# Editing a minibinder against an ATP-cone protein

Our target was an ATP-cone domain-containing protein from the Microgenomates group, and the sequence used may represent just one domain of it.

Target sequence: MNLQVIKRDGSIEEYSEFKIIRVMIAAGLKPDKAQSLTHLITKLLKSNSPLRVSSLEIRDKVIQELKKIDKDVVNLYSWYEKTKE

The site lay mainly on the target's helices, with strand and loop residues along one side. Facing it was a helical minibinder of 85 residues.

Starting binder: NDEEKRKKQQQNFMLRMLYSAIEALEEQNSEKSKEAIKKLENFIDKIKKSDDPKEAFLELQDLVEEIAENGDGDFDDFADFFLLF

Predicted complex (target, then binder):
């Protein structure tokens, strides 16, 4: 089941939960929480668009879910995302 | 004080990202991955001494991309694997 990601420059890559999990752990989430939250996010993204998603939609959904968990984690993730602009 | 806390959190985020990259490379257990690990380990001190977390993180991203380019297909998606979309 390979969701495709449309990056900001228009290029396409395969969706990878491992990328999201790594950033969440770096931002301070424990590994089992990062894994379960990312799994939830993947299901939500696929239910909205089963074949492809923009990188910005991924960012927005991750921020939305992280706000429910930990202020410091969402702040670090948001800072990381701004380095790409 | 709050600015110092924010910079420390960003430094810790970068260190966790760096150690995650090293861990991924250790699983490959090749001569090229050992050379890449050494480059990443040398970067640790630079992160710890940096007064500008955003600039340090951009330098880390550049280093990770350099490593991916030198990997000759074995590291084909290393930068994409390590860094978020």
């Amino acid at each position: 089941m390979n969701l495709q990601v449309i990056k900001r420059d228009g290029s396409i890559e395969e969706y990878s939960e491992f990328k999201i999990i790594r950033v969440m752990i770096a931002a301070g989430l424990k590994p089992d929480k990062a894994q379960s939250l990312t799994h939830l996010i993947t299901k939500l993204l696929k239910s909205n668009s089963p074949l492809r998603v923009s990188s910005l939609e991924i960012r927005d959904k991750v921020i939305q879910e992280l706000k429910k968990i930990d202020k410091d984690v969402v702040n670090l993730y948001s800072w990381y995302e701004k380095t790409k602009e | 004080n709050d600015e110092e806390k924010r910079k420390k959190q960003q430094q810790n985020f970068m260190l966790r990202m760096l150690y995650s990259a090293i861990e991924a490379l250790e699983e490959q257990n090749s001569e090229k991955s050992k050379e890449a690990i050494k480059k990443l380990e040398n970067f640790i001190d630079k992160i710890k001494k940096s007064d500008d977390p955003k600039e340090a993180f951009l330098e880390l991203q550049d280093l990770v991309e350099e490593i991916a380019e030198n990997g000759d297909g074995d590291f084909d998606d290393f930068a994409d694997f390590f860094l978020l979309f």

Every structure and binding effect described here was predicted by computation, and none was measured.

Let's begin with the starting interface. From the binder's first helix, F13 lay against target V23, A26, A27, W79 and Y80, while R16 hydrogen-bonded to the backbone of target A26. From the third helix, F57 met target W79, Y80 and T83. In the binder's tail, L84 and F85 both touched target K19 and I20, with F85 reaching as far as target V5 and I58.

Each trial edited the best design so far, which we'll call the working design, and was compared with it.

## Trial 1: Q10N+L58W+F81S+L83F

Q10N+L58W+F81S+L83F gave a predicted loss, so the starting binder remained the working design. Binder N10 still touched target W79, the larger W58 reached target T83, and F83 stayed peripheral. Binder S81 kept a hydrogen bond to target R22, though without an aromatic ring to offer. Elsewhere, binder Q9 lost target D72 and L76. No single edit could be blamed.

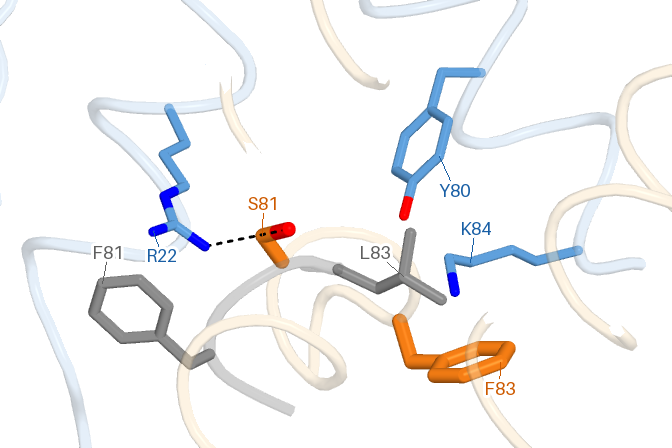
F81S+L83F near target R22, Y80 and K84, with the old binder laid onto the new pose, old side chains gray, new ones orange and target residues blue. In every panel, a dashed line is a polar contact in that particular model; the text counts only contacts that most of the models share.

## Trial 2: S20A+Q61L+F81G+L84G

With S20A+Q61L+F81G+L84G, predicted affinity fell sharply, and the edits were dropped. No reliable bound arrangement emerged, so only the old contacts could guide us. Binder F81 had rested on target R22, L84 on a patch including target I20, Y77 and Y80, and Q61 had hydrogen-bonded to target T83. Removing so much together may have left too little support.

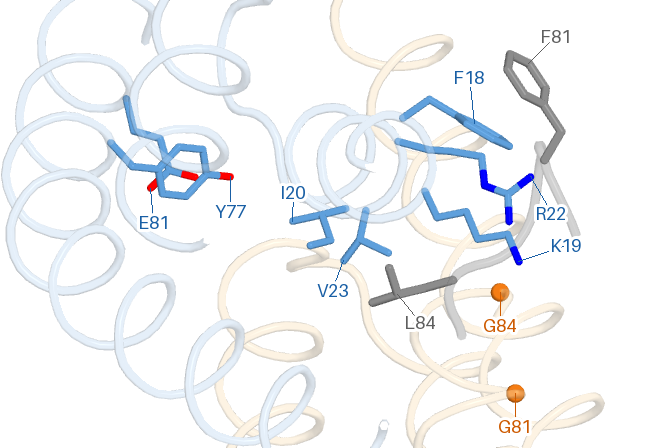
L84G+F81G with target residues including K19, I20, R22 and Y77.

## Trial 3: Q9E+R16E+M17Y+L83Y

Q9E+R16E+M17Y+L83Y made a far poorer predicted binder and was set aside. The variant could not be placed with confidence. Previously, binder Q9 had hydrogen-bonded to target D72, and R16 to the backbone of target A26. Glutamate would ordinarily donate neither bond and might repel D72, although the two bulky tyrosines could also have contributed.

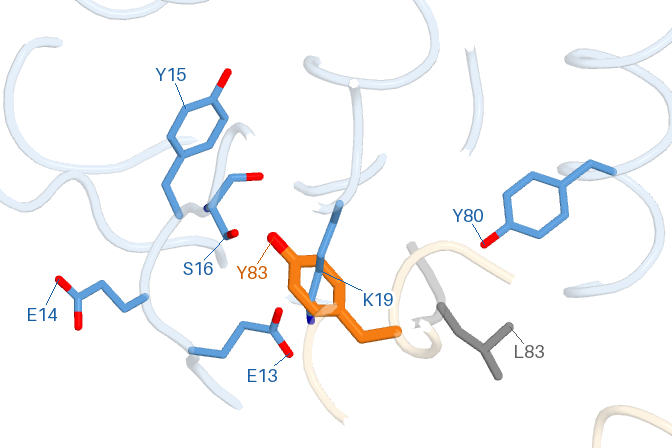
L83Y near target Y15, K19 and Y80, with the variant laid onto the earlier design's pose.

## Trial 4: F13M

F13M was predicted to be very harmful and was not kept. Methionine still touched target A26, A27, W79 and Y80, but traded target V23 for L76. Binder K54 also left target T83, while L83 gained a backbone hydrogen bond to target Y80. A flexible chain probably filled this hydrophobic hollow less well than a broad, flat ring.

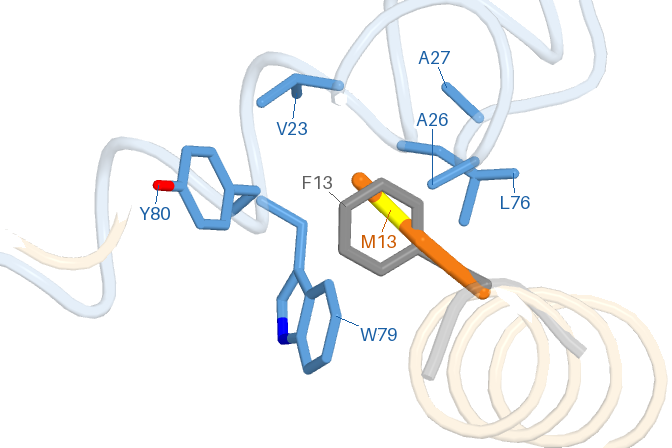
F13M among target V23, A26, A27, L76, W79 and Y80.

## Trial 5: F13Y

F13Y brought a large predicted loss, so phenylalanine stayed. Only a hydroxyl had been added, yet no dependable complex was obtained. The original ring sat among largely nonpolar target side chains, which plausibly offered that hydroxyl neither room nor a hydrogen-bonding partner. Together with methionine, this suggested a position sensitive to exact shape.

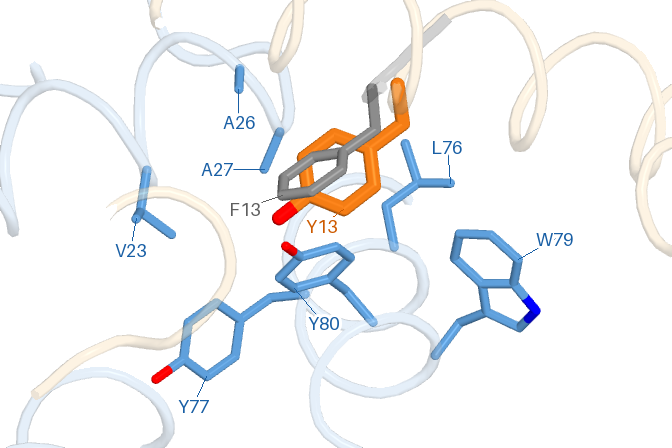
F13Y with target residues including V23, A27, Y77 and Y80.

## Trial 6: M14Y

M14Y was expected to reduce affinity and was discarded. Binder M14 had only grazed target W79, whereas tyrosine settled against it. However, binder F57 lost that same tryptophan, K54 lost target T83, and F81 lost its backbone hydrogen bond to target R22. The new ring seems to have made its contact at the expense of existing ones.

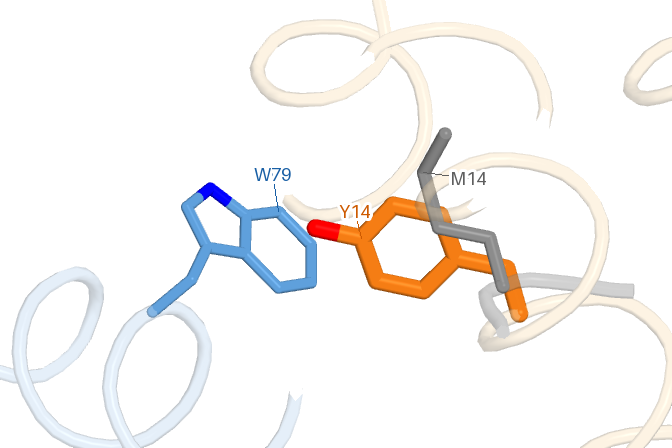
M14Y beside target W79.

## Trial 7: A24D

A24D produced a predicted gain and entered the working design. The alanine, on the binder's first helix, had made no lasting contact with the target, while aspartate formed a salt bridge with target R22. Since this edit came alone, the credit was its own. It probably helped by supplying a complementary charge without sacrificing an existing contact.

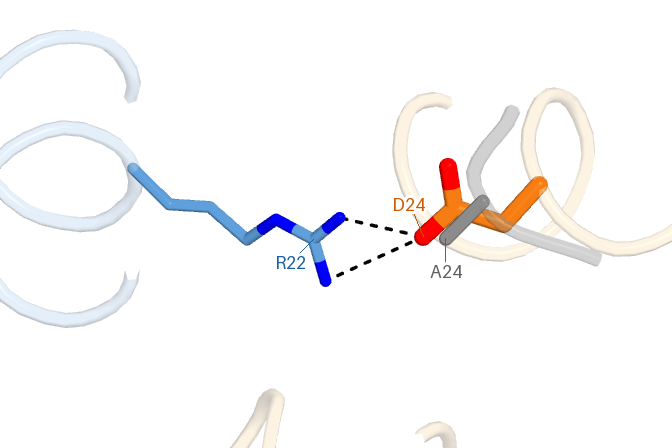
A24D beside target R22.

## Trial 8: N12A

N12A left predicted affinity about level and was not carried forward. Neither side chain engaged the target consistently, which may explain the tolerance. Contacts did appear elsewhere, including a salt bridge from binder K5 to target D72 and a backbone hydrogen bond from binder F85 to target S55, but they brought no clear advantage.

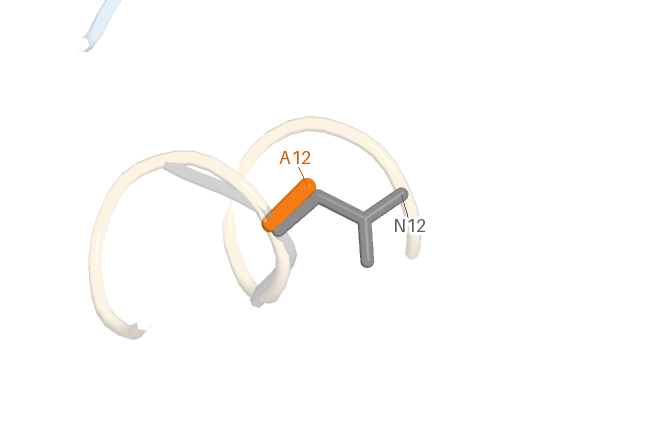
N12A, with no target residue close enough to be drawn.

## Trial 9: Q61L

Predicted affinity fell steeply with Q61L, and the working design kept its glutamine. By now binder Q61 only brushed target T83, and leucine found no stable partner. Binder K54 lost target T83, and binder L84 lost its backbone hydrogen bond to target K84. These modest changes did not readily explain so large an effect.

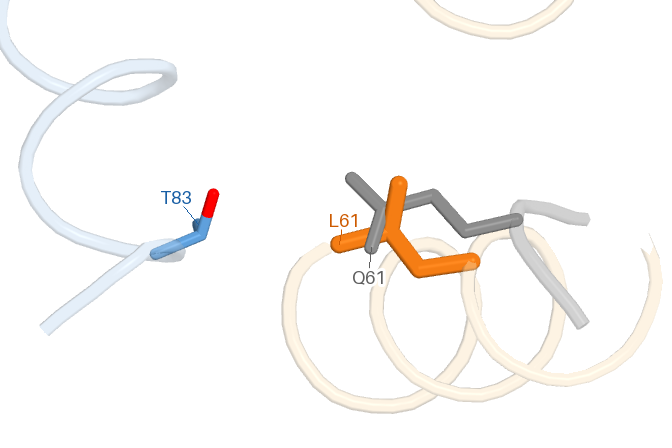
Q61L beside target T83.

## Trial 10: Q10T+F13Y+F57W+F82L

Q10T+F13Y+F57W+F82L was a much poorer predicted binder and went no further. Its position on the target was uncertain. Binder Q10, F13 and F57 had all leaned on target W79, so that ring's surroundings changed from several sides. F13Y had been damaging alone and might have sufficed here, leaving the other edits impossible to judge.

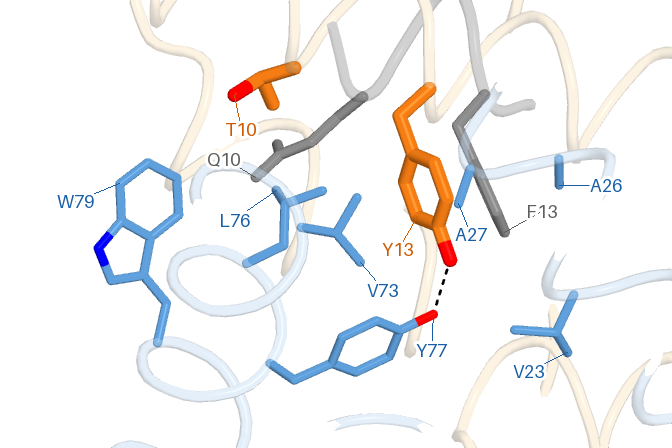
F13Y+Q10T with target residues including V23, A26, L76 and W79.

## Trial 11: F13Y+R16K

F13Y+R16K was expected to reduce affinity greatly and was rejected. No trustworthy binding geometry emerged. Lysine preserved the positive charge of binder R16, though not the guanidinium group suited to bonding with the backbone of target A26. It did not rescue the tyrosine, and its own effect remained unknown.

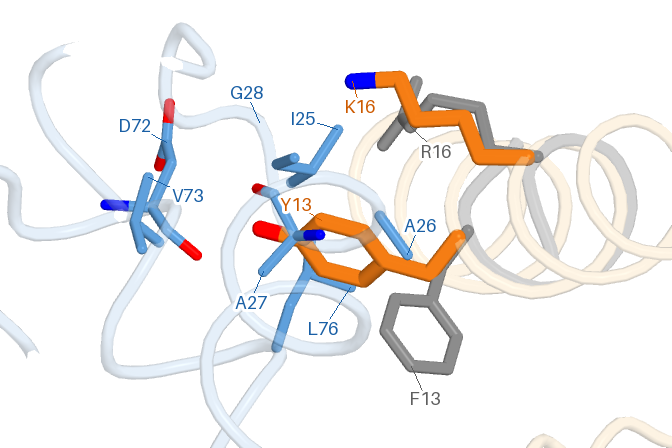
F13Y+R16K near target I25, A26, A27 and L76, with the variant laid onto the earlier design's pose.

## Trial 12: F81Y+L84Y

F81Y+L84Y was predicted to be harmless but offered no advance, so the working design stood. Binder Y81 lay against target R22 as phenylalanine had. Binder Y84 touched only target K84, giving up leucine's contacts with target K19, I20, V23, Y77 and Y80. That leucine may have mattered less than its many neighbours suggested, unless the other edit compensated.

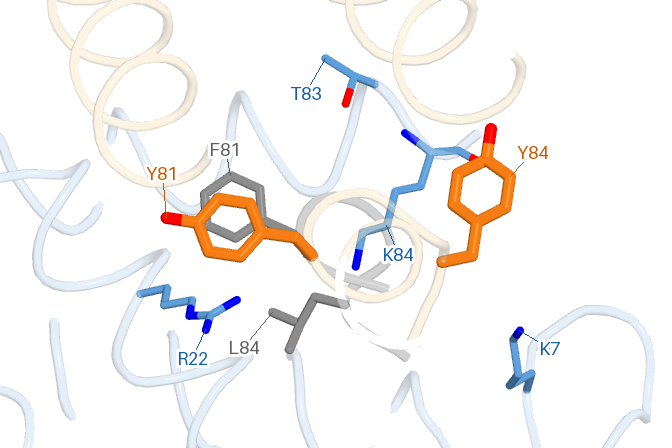
L84Y+F81Y near target K7, R22, T83 and K84, with the old binder laid onto the new pose.

## Trial 13: Q9L+Q61L+A79S+L84G

With Q9L+Q61L+A79S+L84G, predicted affinity rose, and all four edits joined the working design. Binder L9 rested against target D72 and L76, without glutamine's hydrogen bond. L61 reached target K84, while S79 stayed off the interface. G84 gave up leucine's packing and made a backbone hydrogen bond to target K19.

Nearby, binder L83 took over the backbone bond to target K84, and binder D80 no longer sat close to the like charge of target E13. Glycine's flexibility may have let the tail settle differently. No edit was isolated here, but notice that Q61L, predicted to be very harmful alone, was accommodated in this company.

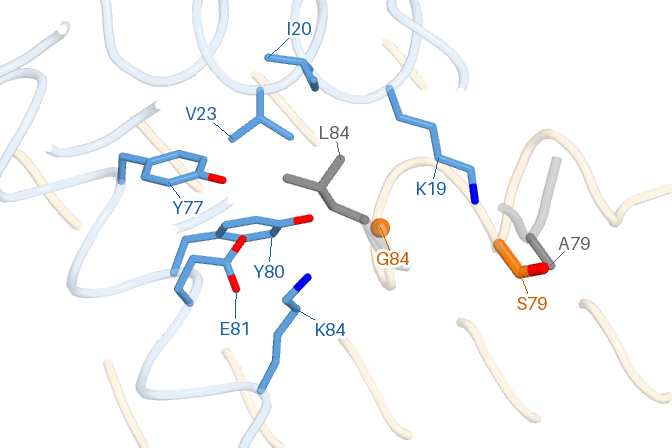
L84G+A79S with target residues including K19, I20, Y80 and K84.

## Trial 14: K5R+L58K

K5R+L58K was expected to enhance affinity, and both edits were carried forward. Binder K5 had scarcely reached target D72, whereas arginine formed a salt bridge with it. Binder K58 made less contact with target T83 than leucine had. Arginine's reach and forked, charged tip offered the likelier explanation, although neither edit was tried alone.

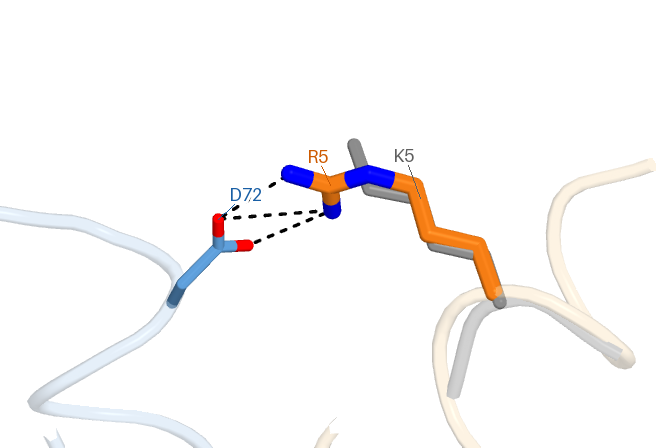
K5R beside target D72.

## Trial 15: D24E+F81V

D24E+F81V made little difference to predicted affinity and was not adopted. Glutamate preserved the salt bridge to target R22, suggesting that charge mattered more than length. Valine still touched target R22 but lost V23. Binder S20 also lost its hydrogen bond to target R22, perhaps offset by a new salt bridge from binder D80 to target K19.

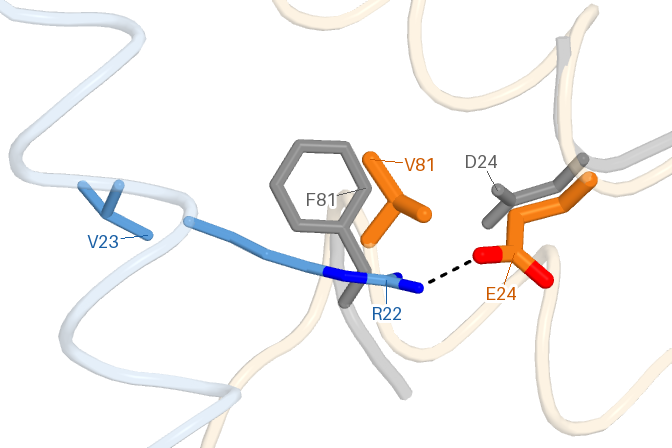
F81V+D24E beside target R22 and V23.

## Trial 16: F13M+S20A+D74L+F81G

F13M+S20A+D74L+F81G led to a large predicted loss, leaving the working design unchanged. No convincing complex was found. F13M had already been costly alone, and now the binder also lacked the S20 hydroxyl and F81 ring that had engaged target R22. Binder D74 had no regular target partner, so its part was unclear.

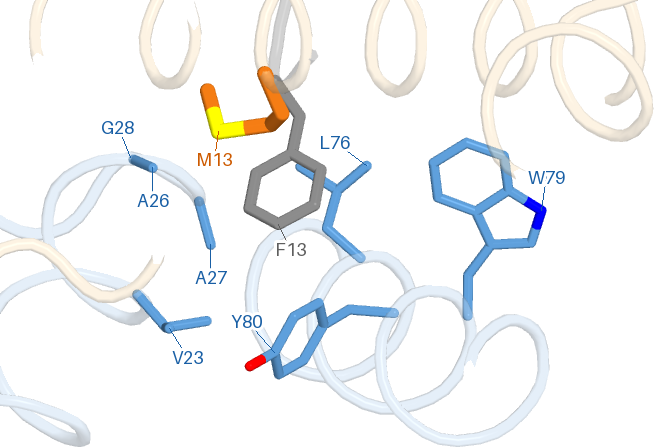
F13M near target V23, A26, W79 and Y80, with the variant laid onto the earlier design's pose.

## Trial 17: D80E

D80E was predicted to be roughly neutral, and aspartate was retained. Both side chains lay against target K19. The edit kept the negative charge and added one methylene group, and that extra reach apparently found nothing more to engage.

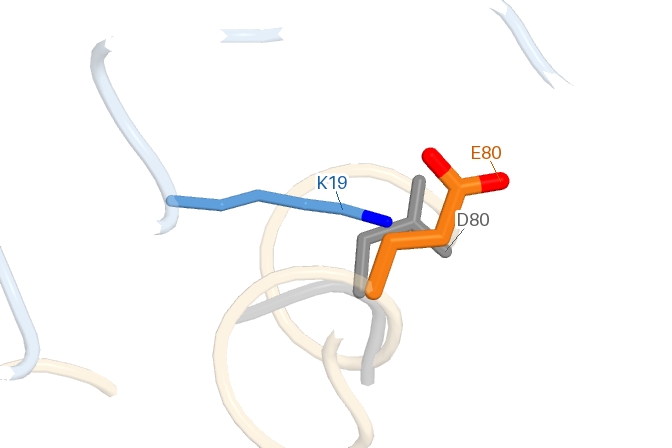
D80E beside target K19.

## Trial 18: F57M+L83F+G84S+F85L

Predicted affinity fell with F57M+L83F+G84S+F85L, and the edits were left behind. Binder M57 kept its target partners, and F83 kept the backbone hydrogen bond to target K84. However, S84 lost glycine's bond to target K19, and L85 retained only target I58 from the broad patch that phenylalanine had covered. A loosened tail was a plausible cause, though the edits were not separated.

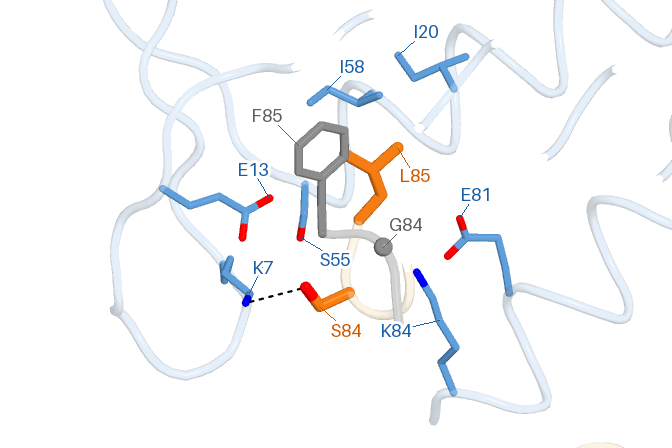
F85L+G84S with target residues including K7, I20, S55 and I58.

## The final design and what the target wanted

The best design overall came from trial 14 and carried K5R+Q9L+A24D+L58K+Q61L+A79S+L84G. It was a far better predicted binder than the start, with a confidently modelled interface.

Final binder: NDEERRKKLQQNFMLRMLYSAIEDLEEQNSEKSKEAIKKLENFIDKIKKSDDPKEAFKELLDLVEEIAENGDGDFDDFSDFFLGF

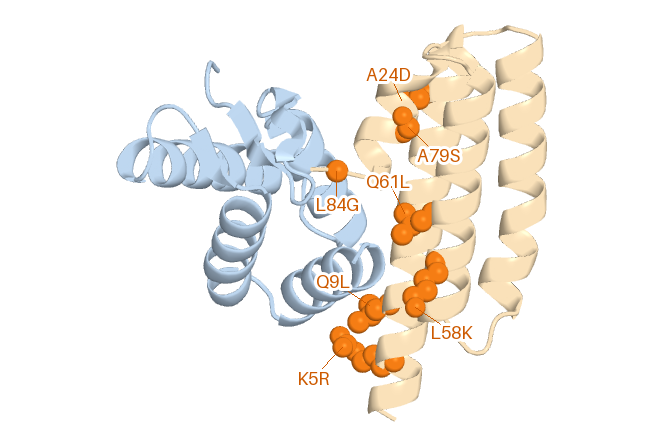
The whole final complex, with the target pale blue, the binder pale orange and side chains that differ from the start as orange spheres.

So what should we take away? Above all, the predictions favored phenylalanine at binder position 13, among target V23, A26, A27, L76, W79 and Y80. Binder F57 extended that packing, R16 bonded to the target backbone, and F85 covered the patch around target I20 and I58, although none of these three was edited alone.

Around this core, the predictions favored complementary charges: an acid at binder position 24 for target R22 and, less certainly, arginine at position 5 for target D72. Leucines at binder positions 9 and 61, serine at 79 and glycine at 84 were favored as a group. Binder position 81 appeared to accept tyrosine or valine, and position 80 either acid.

The predictions argued against methionine or tyrosine at binder position 13, tyrosine at 14, and leucine at 61 without its accompanying edits. On the whole, they favored preserving the aromatic core and pairing the target's charges around its rim.